Biochemist: The target is a DUF2789 domain-containing protein from Rhodocyclales, possibly just one domain of it, and the binder is an antibody Fv, numbered sequentially along each chain.

Target: MEAQTHSMASLFAQLGLPATPADIDNFIAERRHLCQGITICDAPFWTEMQRRFLKEGIILDADWTGVIDQLNARLSG

Starting design: VH: EVKLVESGGDLVKPGGSLKLSCAASGFTFSDFTMSWVRQTPDKRLEWVATILSYGGNTYYPDSVKGRFTISRDNAKNTLYLQMSSLKSEDTAMYYCARTDVEGPLSFAYWGQGTTVTVSS VL: DIELTQSPSSLTVTAGEKVTMSCKSSQSLYLKDFNRNYLTWYQQKPGQPPKLLIYWASTRASGVPDRFTGSGSGRDFTLTISSVQAEDLAVYYCQNTAKSPLTFGAGTKLELK

The two are predicted to dock like this:
Amino acid sequence: MEAQTHSMASLFAQLGLPATPADIDNFIAERRHLCQGITICDAPFWTEMQRRFLKEGIILDADWTGVIDQLNARLSG
Amino acid sequence: EVKLVESGGDLVKPGGSLKLSCAASGFTFSDFTMSWVRQTPDKRLEWVATILSYGGNTYYPDSVKGRFTISRDNAKNTLYLQMSSLKSEDTAMYYCARTDVEGPLSFAYWGQGTTVTVSS
Amino acid sequence: DIELTQSPSSLTVTAGEKVTMSCKSSQSLYLKDFNRNYLTWYQQKPGQPPKLLIYWASTRASGVPDRFTGSGSGRDFTLTISSVQAEDLAVYYCQNTAKSPLTFGAGTKLELK
């Protein structure tokens, strides 16, 4: 019963988004063209509540750092 | 106009408990992350607790973790801080603070503060 | 925990002078995924709560006069007041907003001759 680690699926669930691997892949594929030259929290497709979590909750919980690095890399590609 | 009004500060003995309140108005309370920040008598500022708007997660520094609980009642536009096992080093002015719209975890609005004194 | 060291602890100036004060962090406050330095400055006048001046090291908060300028990156940050006015007498605090726990410097007290 180790503490739950943070994952891409748990991030998507926290954001209220469908969180299967296919859902995550589709989310990213549909939105990659919107992320050129902008940071993850500035992307236009977040709701205000999702944006606030990405701005604040990630800083307050360092366990998200690797997941956010991965998401940002995938959205920028 | 954004307004934050703290209340509930008092003189308590070490080991005691106290609950602070912060009444909020002038903004959609449920949309914003809220925090408690305290200023000790030597004028040092110390972050005490944060409760997120999204998901309601709470965060504390080690100095108060397990002793203090931040909570909010969005229907009443009120932020709370339940303090227990109070120590003399908890003596401070306690501010209710709201984050800036753009600057994350930067506190754009503060109340007037409420004073907690812990002494034997 | 990130420790912020502010210097000088106090200074006394004449109205109209340019002042510079320092905030040094024990760890970098640059967050690469956000491409910003997460350092905030506050002004606190006697008997008042702190007032937000600058966030992201160099972005002035709404209503803050142009004479206040934040600069620096990584671990080294500076607040500059280009021409000090009487109403600028205050203690100035820097704050880490890059990593929990959120921490503050001890402050720089600005006094007028």
């Amino acid at each position: 019963m180790e503490a739950q680690t943070h994952s891409m699926a748990s991030l998507f669930a926290q954001l209220g988004l469908p969180a299967t691997p296919a859902d995550i892949d589709n989310f990213i594929a549909e939105r990659r063209h919107l992320c050129q030259g902008i940071t993850i929290c500035d992307a236009p497709f977040w709701t205000e509540m999702q944006r606030r979590f990405l701005k604040e909750g990630i800083i307050l919980d360092a366990d998200w750092t690797g997941v956010i690095d991965q998401l940002n890399a995938r959205l920028s590609g | 106009e954004v307004k934050l009004v703290e209340s509930g500060g008092d003189l308590v003995k070490p080991g005691g408990s106290l609950k602070l309140s912060c009444a909020a108005s002038g903004f959609t309370f449920s949309d914003f992350t809220m925090s408690w920040v305290r200023q000790t008598p030597d004028k040092r500022l110390e972050w005490v607790a944060t409760i997120l708007s999204y998901g309601g997660n709470t965060y504390y520094p080690d100095s108060v973790k397990g002793r203090f609980t931040i909570s909010r009642d969005n229907a009443k536009n009120t932020l709370y801080l339940q303090m227990s096992s109070l120590k003399s080093e908890d003596t401070a002015m306690y501010y209710c603070a709201r984050t800036d719209v753009e600057g994350p975890l930067s506190f754009a609005y503060w109340g007037q503060g409420t004073t907690v004194t812990v002494s034997s | 925990d990130i420790e912020l060291t502010q210097s000088p602890s106090s200074l006394t100036v004449t109205a109209g002078e340019k002042v510079t004060m320092s905030c040094k962090s024990s760890q970098s406050l640059y967050l690469k995924d956000f491409n910003r330095n997460y350092l905030t400055w506050y002004q606190q006048k006697p008997g008042q709560p702190p007032k937000l001046l600058i966030y992201w090291a160099s972005t002035r908060a709404s209503g803050v006069p142009d004479r206040f300028t934040g600069s620096g990156s990584g671990r080294d940050f500076t607040l500059t007041i280009s021409s000090v006015q009487a109403e600028d007498l205050a203690v100035y605090y820097c704050q880490n907003t890059a990593k929990s726990p959120l921490t503050f410097g001890a402050g720089t007290k600005l006094e007028l001759k």

How does it sit?

Structural biologist: Mostly against the target's helical stretch from Met49 to Leu60. Heavy Thr33 and Thr99 hydrogen-bond to Glu56, heavy Leu105 lies against Glu56, Ile59 and Leu60, and heavy Tyr54 reaches Leu15 and Met49. Light CDR1 covers Ile59 and extends to Asp69. Every structure and outcome here is computed; no binder has been made or tested.

Biochemist: Would heavy p.Thr33Gly/p.Pro104Met improve our hit?

Structural biologist: No, a large predicted setback. In the parent sequence, our best so far, heavy Thr33 bonds to target Glu56 and Pro104 rests on Lys55. The variant has no reliable modelled placement. Losing a hydroxyl and loosening two loops could both contribute.

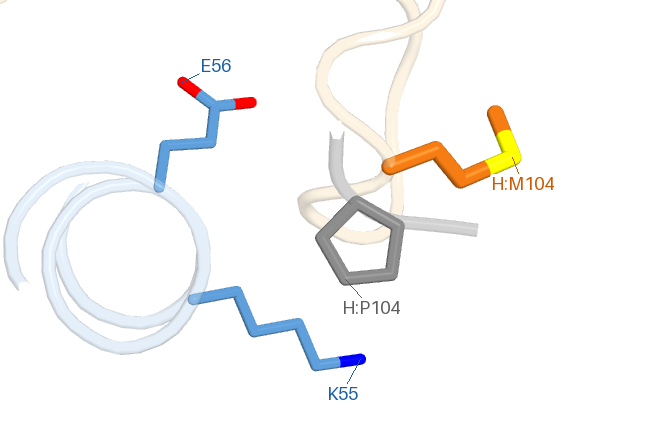
Heavy p.Pro104Met by target Lys55 and Glu56, with the old side chain gray, the new orange and target residues blue. The close-ups each come from a single predicted structure, whose polar contacts are dashed; the text goes by what most predictions agree on, which may be fewer bonds.

Biochemist: Is the light p.Tyr38Met/p.Ser100Ala variant a poorer binder?

Structural biologist: No, it is predicted to be better, and both substitutions carry forward. Light Met38 only grazes target Ile59, where tyrosine packed, but Ala100 keeps the Leu60 contact and adds a backbone-to-backbone hydrogen bond with Ile59. Heavy Tyr59 gains a bond to target Asp61, while heavy Trp47 and Thr50 leave Leu60. The binder seems to reseat, though neither substitution can take sole credit.

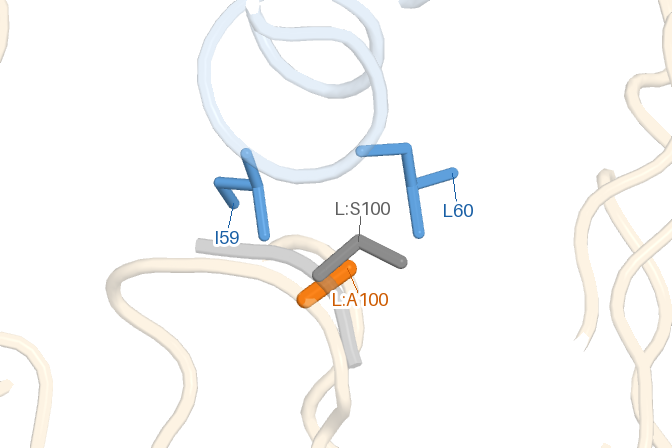
Light p.Ser100Ala with target Ile59 and Leu60.

Biochemist: What would you expect from heavy p.Ser30Pro/p.Ser53Gly?

Structural biologist: Roughly unchanged binding, so the parent sequence stays. Heavy position 30 makes no lasting contact either way, and Gly53 gives up only a glancing touch on target Met49.

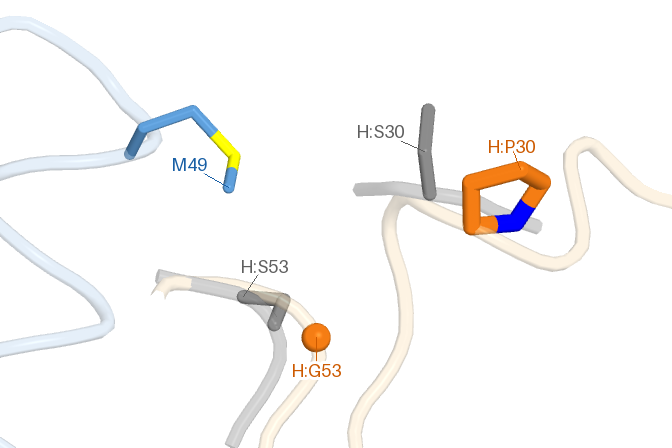
Heavy p.Ser53Gly and p.Ser30Pro, shown with target Met49.

Biochemist: Does heavy p.Phe32Tyr/p.Thr33Phe/p.Leu105Trp with light p.Lys99Tyr make a better or worse binder?

Structural biologist: A much worse one, by prediction, with no trustworthy pose. Heavy Phe32 and light Lys99 are marginal contacts in the parent sequence, but heavy Thr33 and Leu105 both meet target Glu56. Large rings there may crowd the center of the interface.

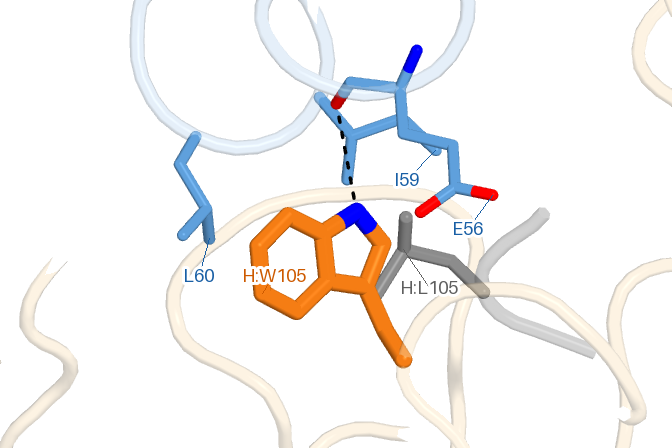
Heavy p.Leu105Trp with target Glu56, Ile59 and Leu60.

Biochemist: Would switching to heavy p.Tyr54Phe/p.Tyr59Leu with light p.Ala98Arg/p.Lys99Leu be an improvement?

Structural biologist: No, the predicted setback is large. Heavy Phe54 still packs but cannot bond to the target's Gln14 backbone, and heavy Leu59 keeps Leu60 while losing Asp61. The new light residues only skim the Ile59 region, and light Phe34 comes off Ile58 and Ile59. Any of these losses could matter.

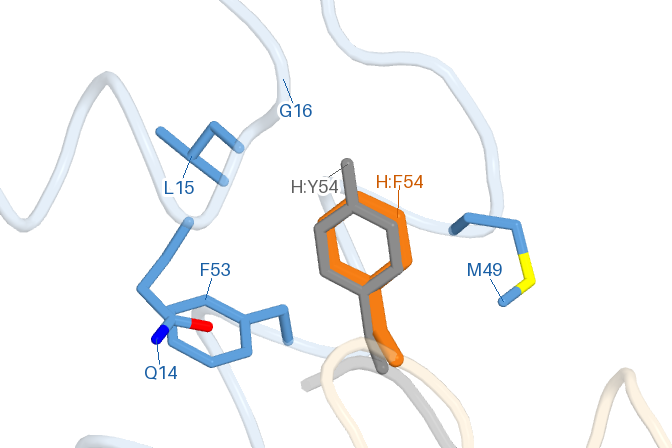
Heavy p.Tyr54Phe with target Gln14, Leu15, Met49 and Phe53.

Biochemist: Is heavy p.Thr33Trp/p.Tyr59His/p.Thr99Ile with light p.Asn35Ser poorer than the parent sequence?

Structural biologist: Yes, a poorer binder in the prediction. Heavy Trp33 spreads over target Arg52, Phe53, Glu56 and Leu60 but loses the Glu56 hydrogen bond, and heavy His59 loses the one to Asp61. Heavy Ile99 and light Ser35 contribute little. The pose shifts, and heavy Asp31 loses its backbone bond to Arg52. Broader packing apparently fails to compensate.

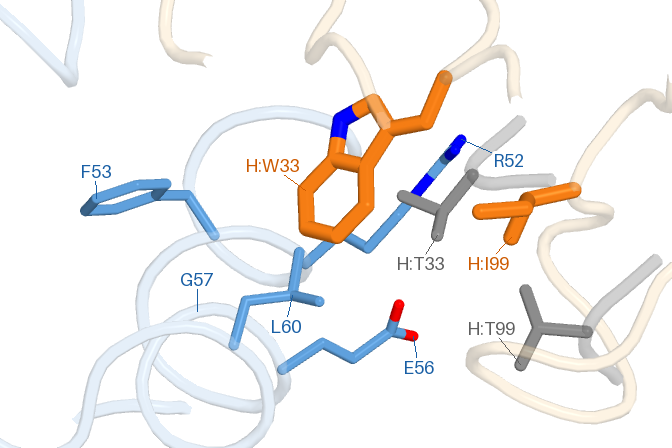
Heavy p.Thr33Trp and p.Thr99Ile with target Arg52, Phe53, Glu56 and Leu60.

Biochemist: What should heavy p.Asp31Gly/p.Pro104Ile do?

Structural biologist: Expect about the same binding. Heavy Gly31 loses the packing on target Met49 and the bond to Arg52, while Ile104 keeps proline's Lys55 and Ile59 contacts and adds Glu56. The effects may cancel, or both may be small. We keep the parent sequence.

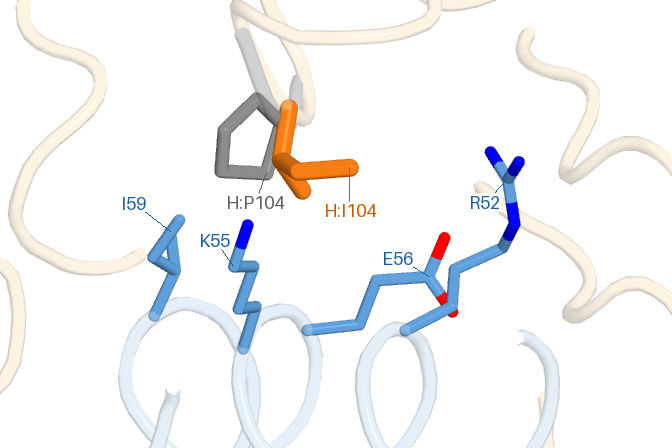
Heavy p.Pro104Ile with target Lys55, Glu56 and Ile59.

Biochemist: How do you assess heavy p.Thr33Tyr/p.Leu105His, better or worse?

Structural biologist: Far worse, as modelled. Heavy Tyr33 lies against target Arg52 and Glu56 without threonine's hydrogen bond. His105 keeps leucine's neighbors but sets a polar ring against Ile59 and Leu60, plausibly a poor match. Heavy Tyr59 also loses its Asp61 bond.

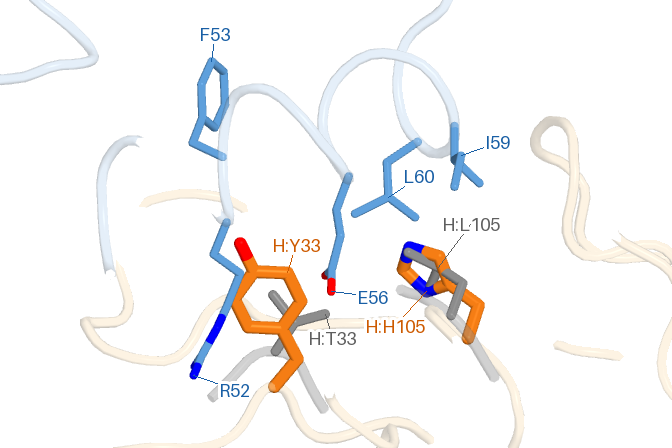
Heavy p.Leu105His and p.Thr33Tyr with target Arg52, Glu56, Ile59 and Leu60.

Biochemist: Would heavy p.Phe32Gln with light p.Lys99Val improve on the parent sequence?

Structural biologist: No, it is predicted to be a lateral change, and is not kept. Heavy Gln32 turns a faint contact with target Arg52 into a hydrogen bond, and light Val99 brushes Ile59 as lysine does. The new bond may merely replace one to water.

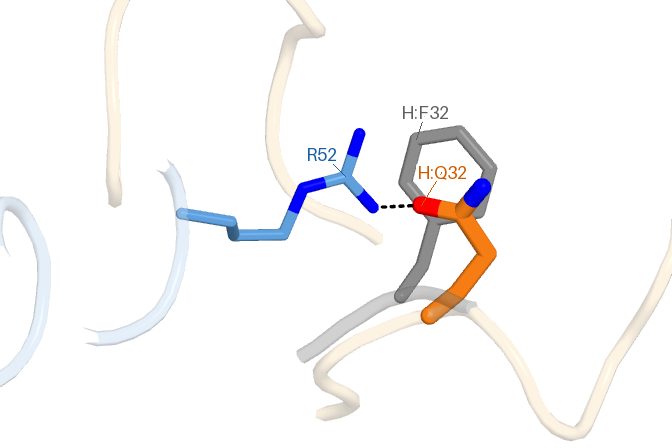
Heavy p.Phe32Gln with target Arg52.

Biochemist: Does light p.Asp33His/p.Asn35Arg give a poorer binder?

Structural biologist: No, a better one by prediction, and it becomes the parent sequence. Light Asp33 puts a negative charge near target Asp69. Histidine hydrogen-bonds to Asp69 instead, keeping the backbone bond to Thr39 and the Ile58 contact. Light Arg35 packs against Thr39, which asparagine hardly reaches. Relieved repulsion is a likely contributor, but the substitutions come together.

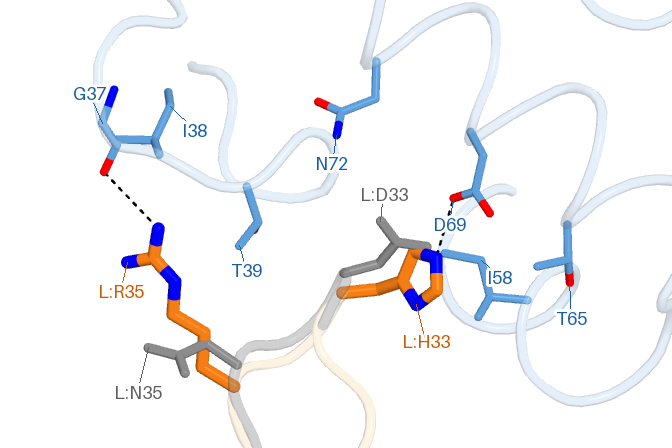
Light p.Asp33His and p.Asn35Arg with target Thr39, Ile58 and Asp69.

Biochemist: What do you expect of heavy p.Asn57Thr with light p.Phe34Arg?

Structural biologist: Much weaker binding is expected. Light Phe34 covers target Lys55, Ile58 and Ile59; arginine abandons both isoleucines and brings positive charge beside Lys55. Heavy position 57 is a faint contact either way, so I suspect the arginine. Heavy Tyr54 and Tyr59 lose hydrogen bonds too.

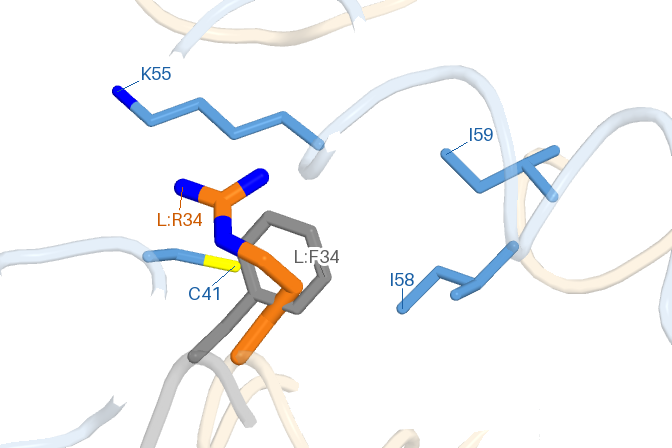
Light p.Phe34Arg with target Lys55, Ile58 and Ile59.

Biochemist: Is the binder better or worse with heavy p.Tyr54Leu and light p.Ala98Leu?

Structural biologist: Neither; predicted binding stays comparable, and the parent sequence stands. Heavy Leu54 holds target Met49 and Phe53 but loses Gln14 and Leu15, including the hydrogen bond to Leu15's backbone. Light Leu98 remains peripheral. New packing by light Leu31 on Ile58 and light Met38 on Ile59 may offset the loss.

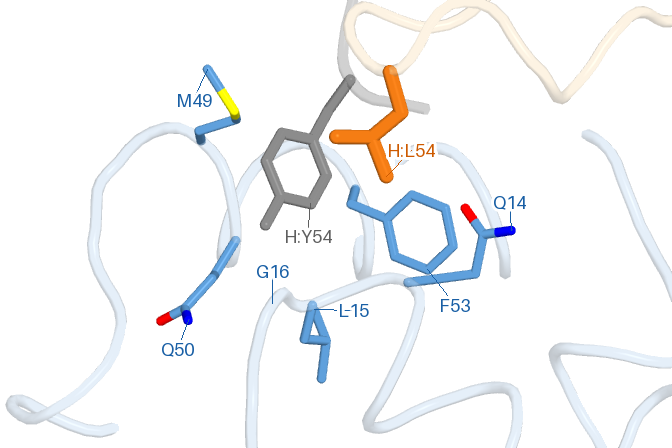
Heavy p.Tyr54Leu with target Gln14, Leu15, Met49 and Phe53.

Biochemist: Would swapping to heavy p.Leu52Tyr/p.Tyr54Leu advance our hit?

Structural biologist: No, the prediction is a sideways move, so nothing carries forward. Heavy Tyr52 keeps target Phe53 and trades Glu56 for Leu60, while Leu54 has no stable contact. The contacts don't explain why losing tyrosine's grip costs so little.

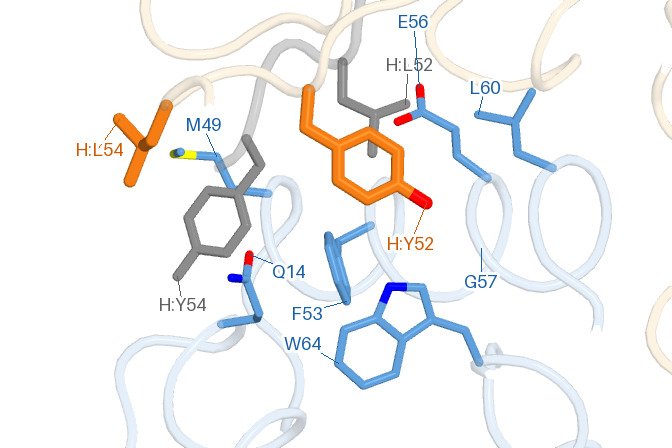
Heavy p.Leu52Tyr and p.Tyr54Leu with target Met49, Phe53, Glu56 and Leu60.

Biochemist: Is heavy p.Ser53Ala/p.Tyr54Leu/p.Thr99Val/p.Val101Pro a poorer binder?

Structural biologist: No, it is predicted to bind better, and all four substitutions enter the parent sequence. Heavy Ala53 now packs on target Met49, and Leu54, lacking tyrosine's hydrogen bond, nestles among Leu15, Met49, Gln50 and Phe53. Pro101 meets Arg52, where valine had no steady contact, and Val99 grazes Glu56 as threonine did. Leu54 brought no net gain in earlier variants, so the benefit probably depends on its companions.

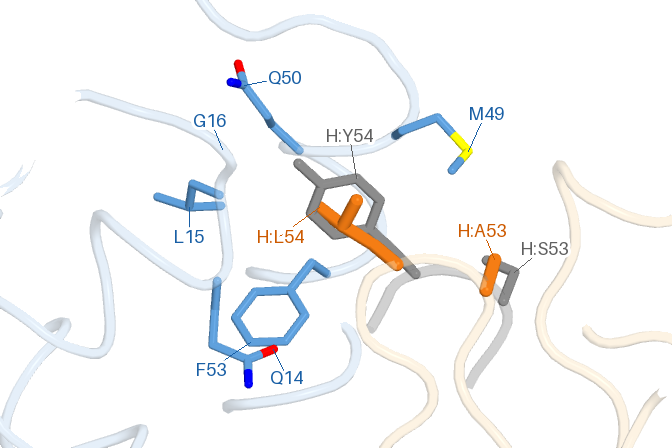
Heavy p.Tyr54Leu and p.Ser53Ala with target Leu15, Met49, Gln50 and Phe53.

Biochemist: What would you expect from heavy p.Ala53Ser/p.Leu54Tyr with light p.Met38Gln/p.Ala100Ser?

Structural biologist: Weaker binding, likely. Heavy Ser53 loosens on target Met49, and Tyr54 packs only on Gln14 and Leu15. Light Gln38 skims Ile59 as methionine does, and Ser100 keeps both the Leu60 contact and the Ile59 backbone bond, so that bond doesn't require alanine. The visible loss is around Met49 and Phe53.

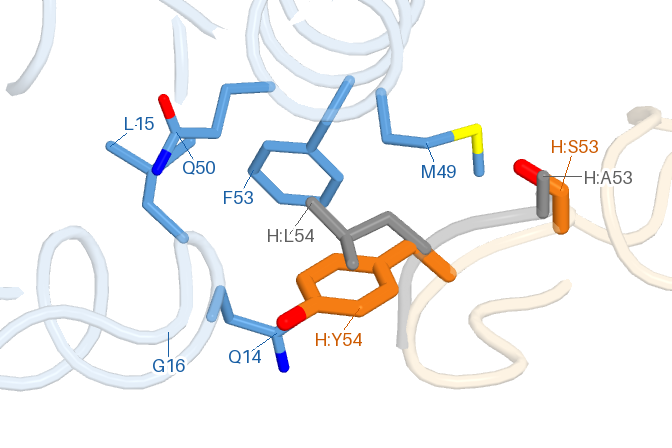
Heavy p.Leu54Tyr and p.Ala53Ser with target Gln14, Leu15, Met49 and Phe53.

Biochemist: Which design comes out best overall?

Structural biologist: The one carrying heavy p.Ser53Ala/p.Tyr54Leu/p.Thr99Val/p.Val101Pro and light p.Asp33His/p.Asn35Arg/p.Tyr38Met/p.Ser100Ala. It is predicted to be far better than the start, with a confidently modelled interface.

Final design: VH: EVKLVESGGDLVKPGGSLKLSCAASGFTFSDFTMSWVRQTPDKRLEWVATILALGGNTYYPDSVKGRFTISRDNAKNTLYLQMSSLKSEDTAMYYCARVDPEGPLSFAYWGQGTTVTVSS VL: DIELTQSPSSLTVTAGEKVTMSCKSSQSLYLKHFRRNMLTWYQQKPGQPPKLLIYWASTRASGVPDRFTGSGSGRDFTLTISSVQAEDLAVYYCQNTAKAPLTFGAGTKLELK

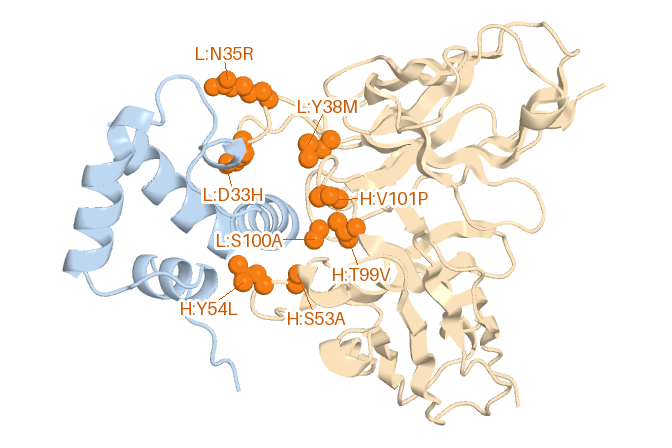
The final complex, target pale blue and binder pale orange, with side chains that differ from the start as orange spheres.

Biochemist: So what does this target want from a binder?

Structural biologist: The predictions favor nonpolar cover for its exposed hydrophobic residues: heavy Leu105 on Ile59 and Leu60, light Phe34 on Ile58 and Ile59, and compact heavy Ala53 and Leu54 around Met49, with heavy Pro101 against Arg52. They favor a few polar anchors too: a small hydroxyl at heavy 33 for Glu56, heavy Tyr59 for Asp61, the backbone of light 100 for Ile59, and a hydrogen-bonding partner such as light His33 for Asp69, with light Arg35 on Thr39.

They argue against like charges beside target Asp69 or Lys55, and against rings at heavy 33 or 105. Every variant replacing heavy Thr33 is predicted to lose ground, although each has other substitutions, so these are inferences from combinations.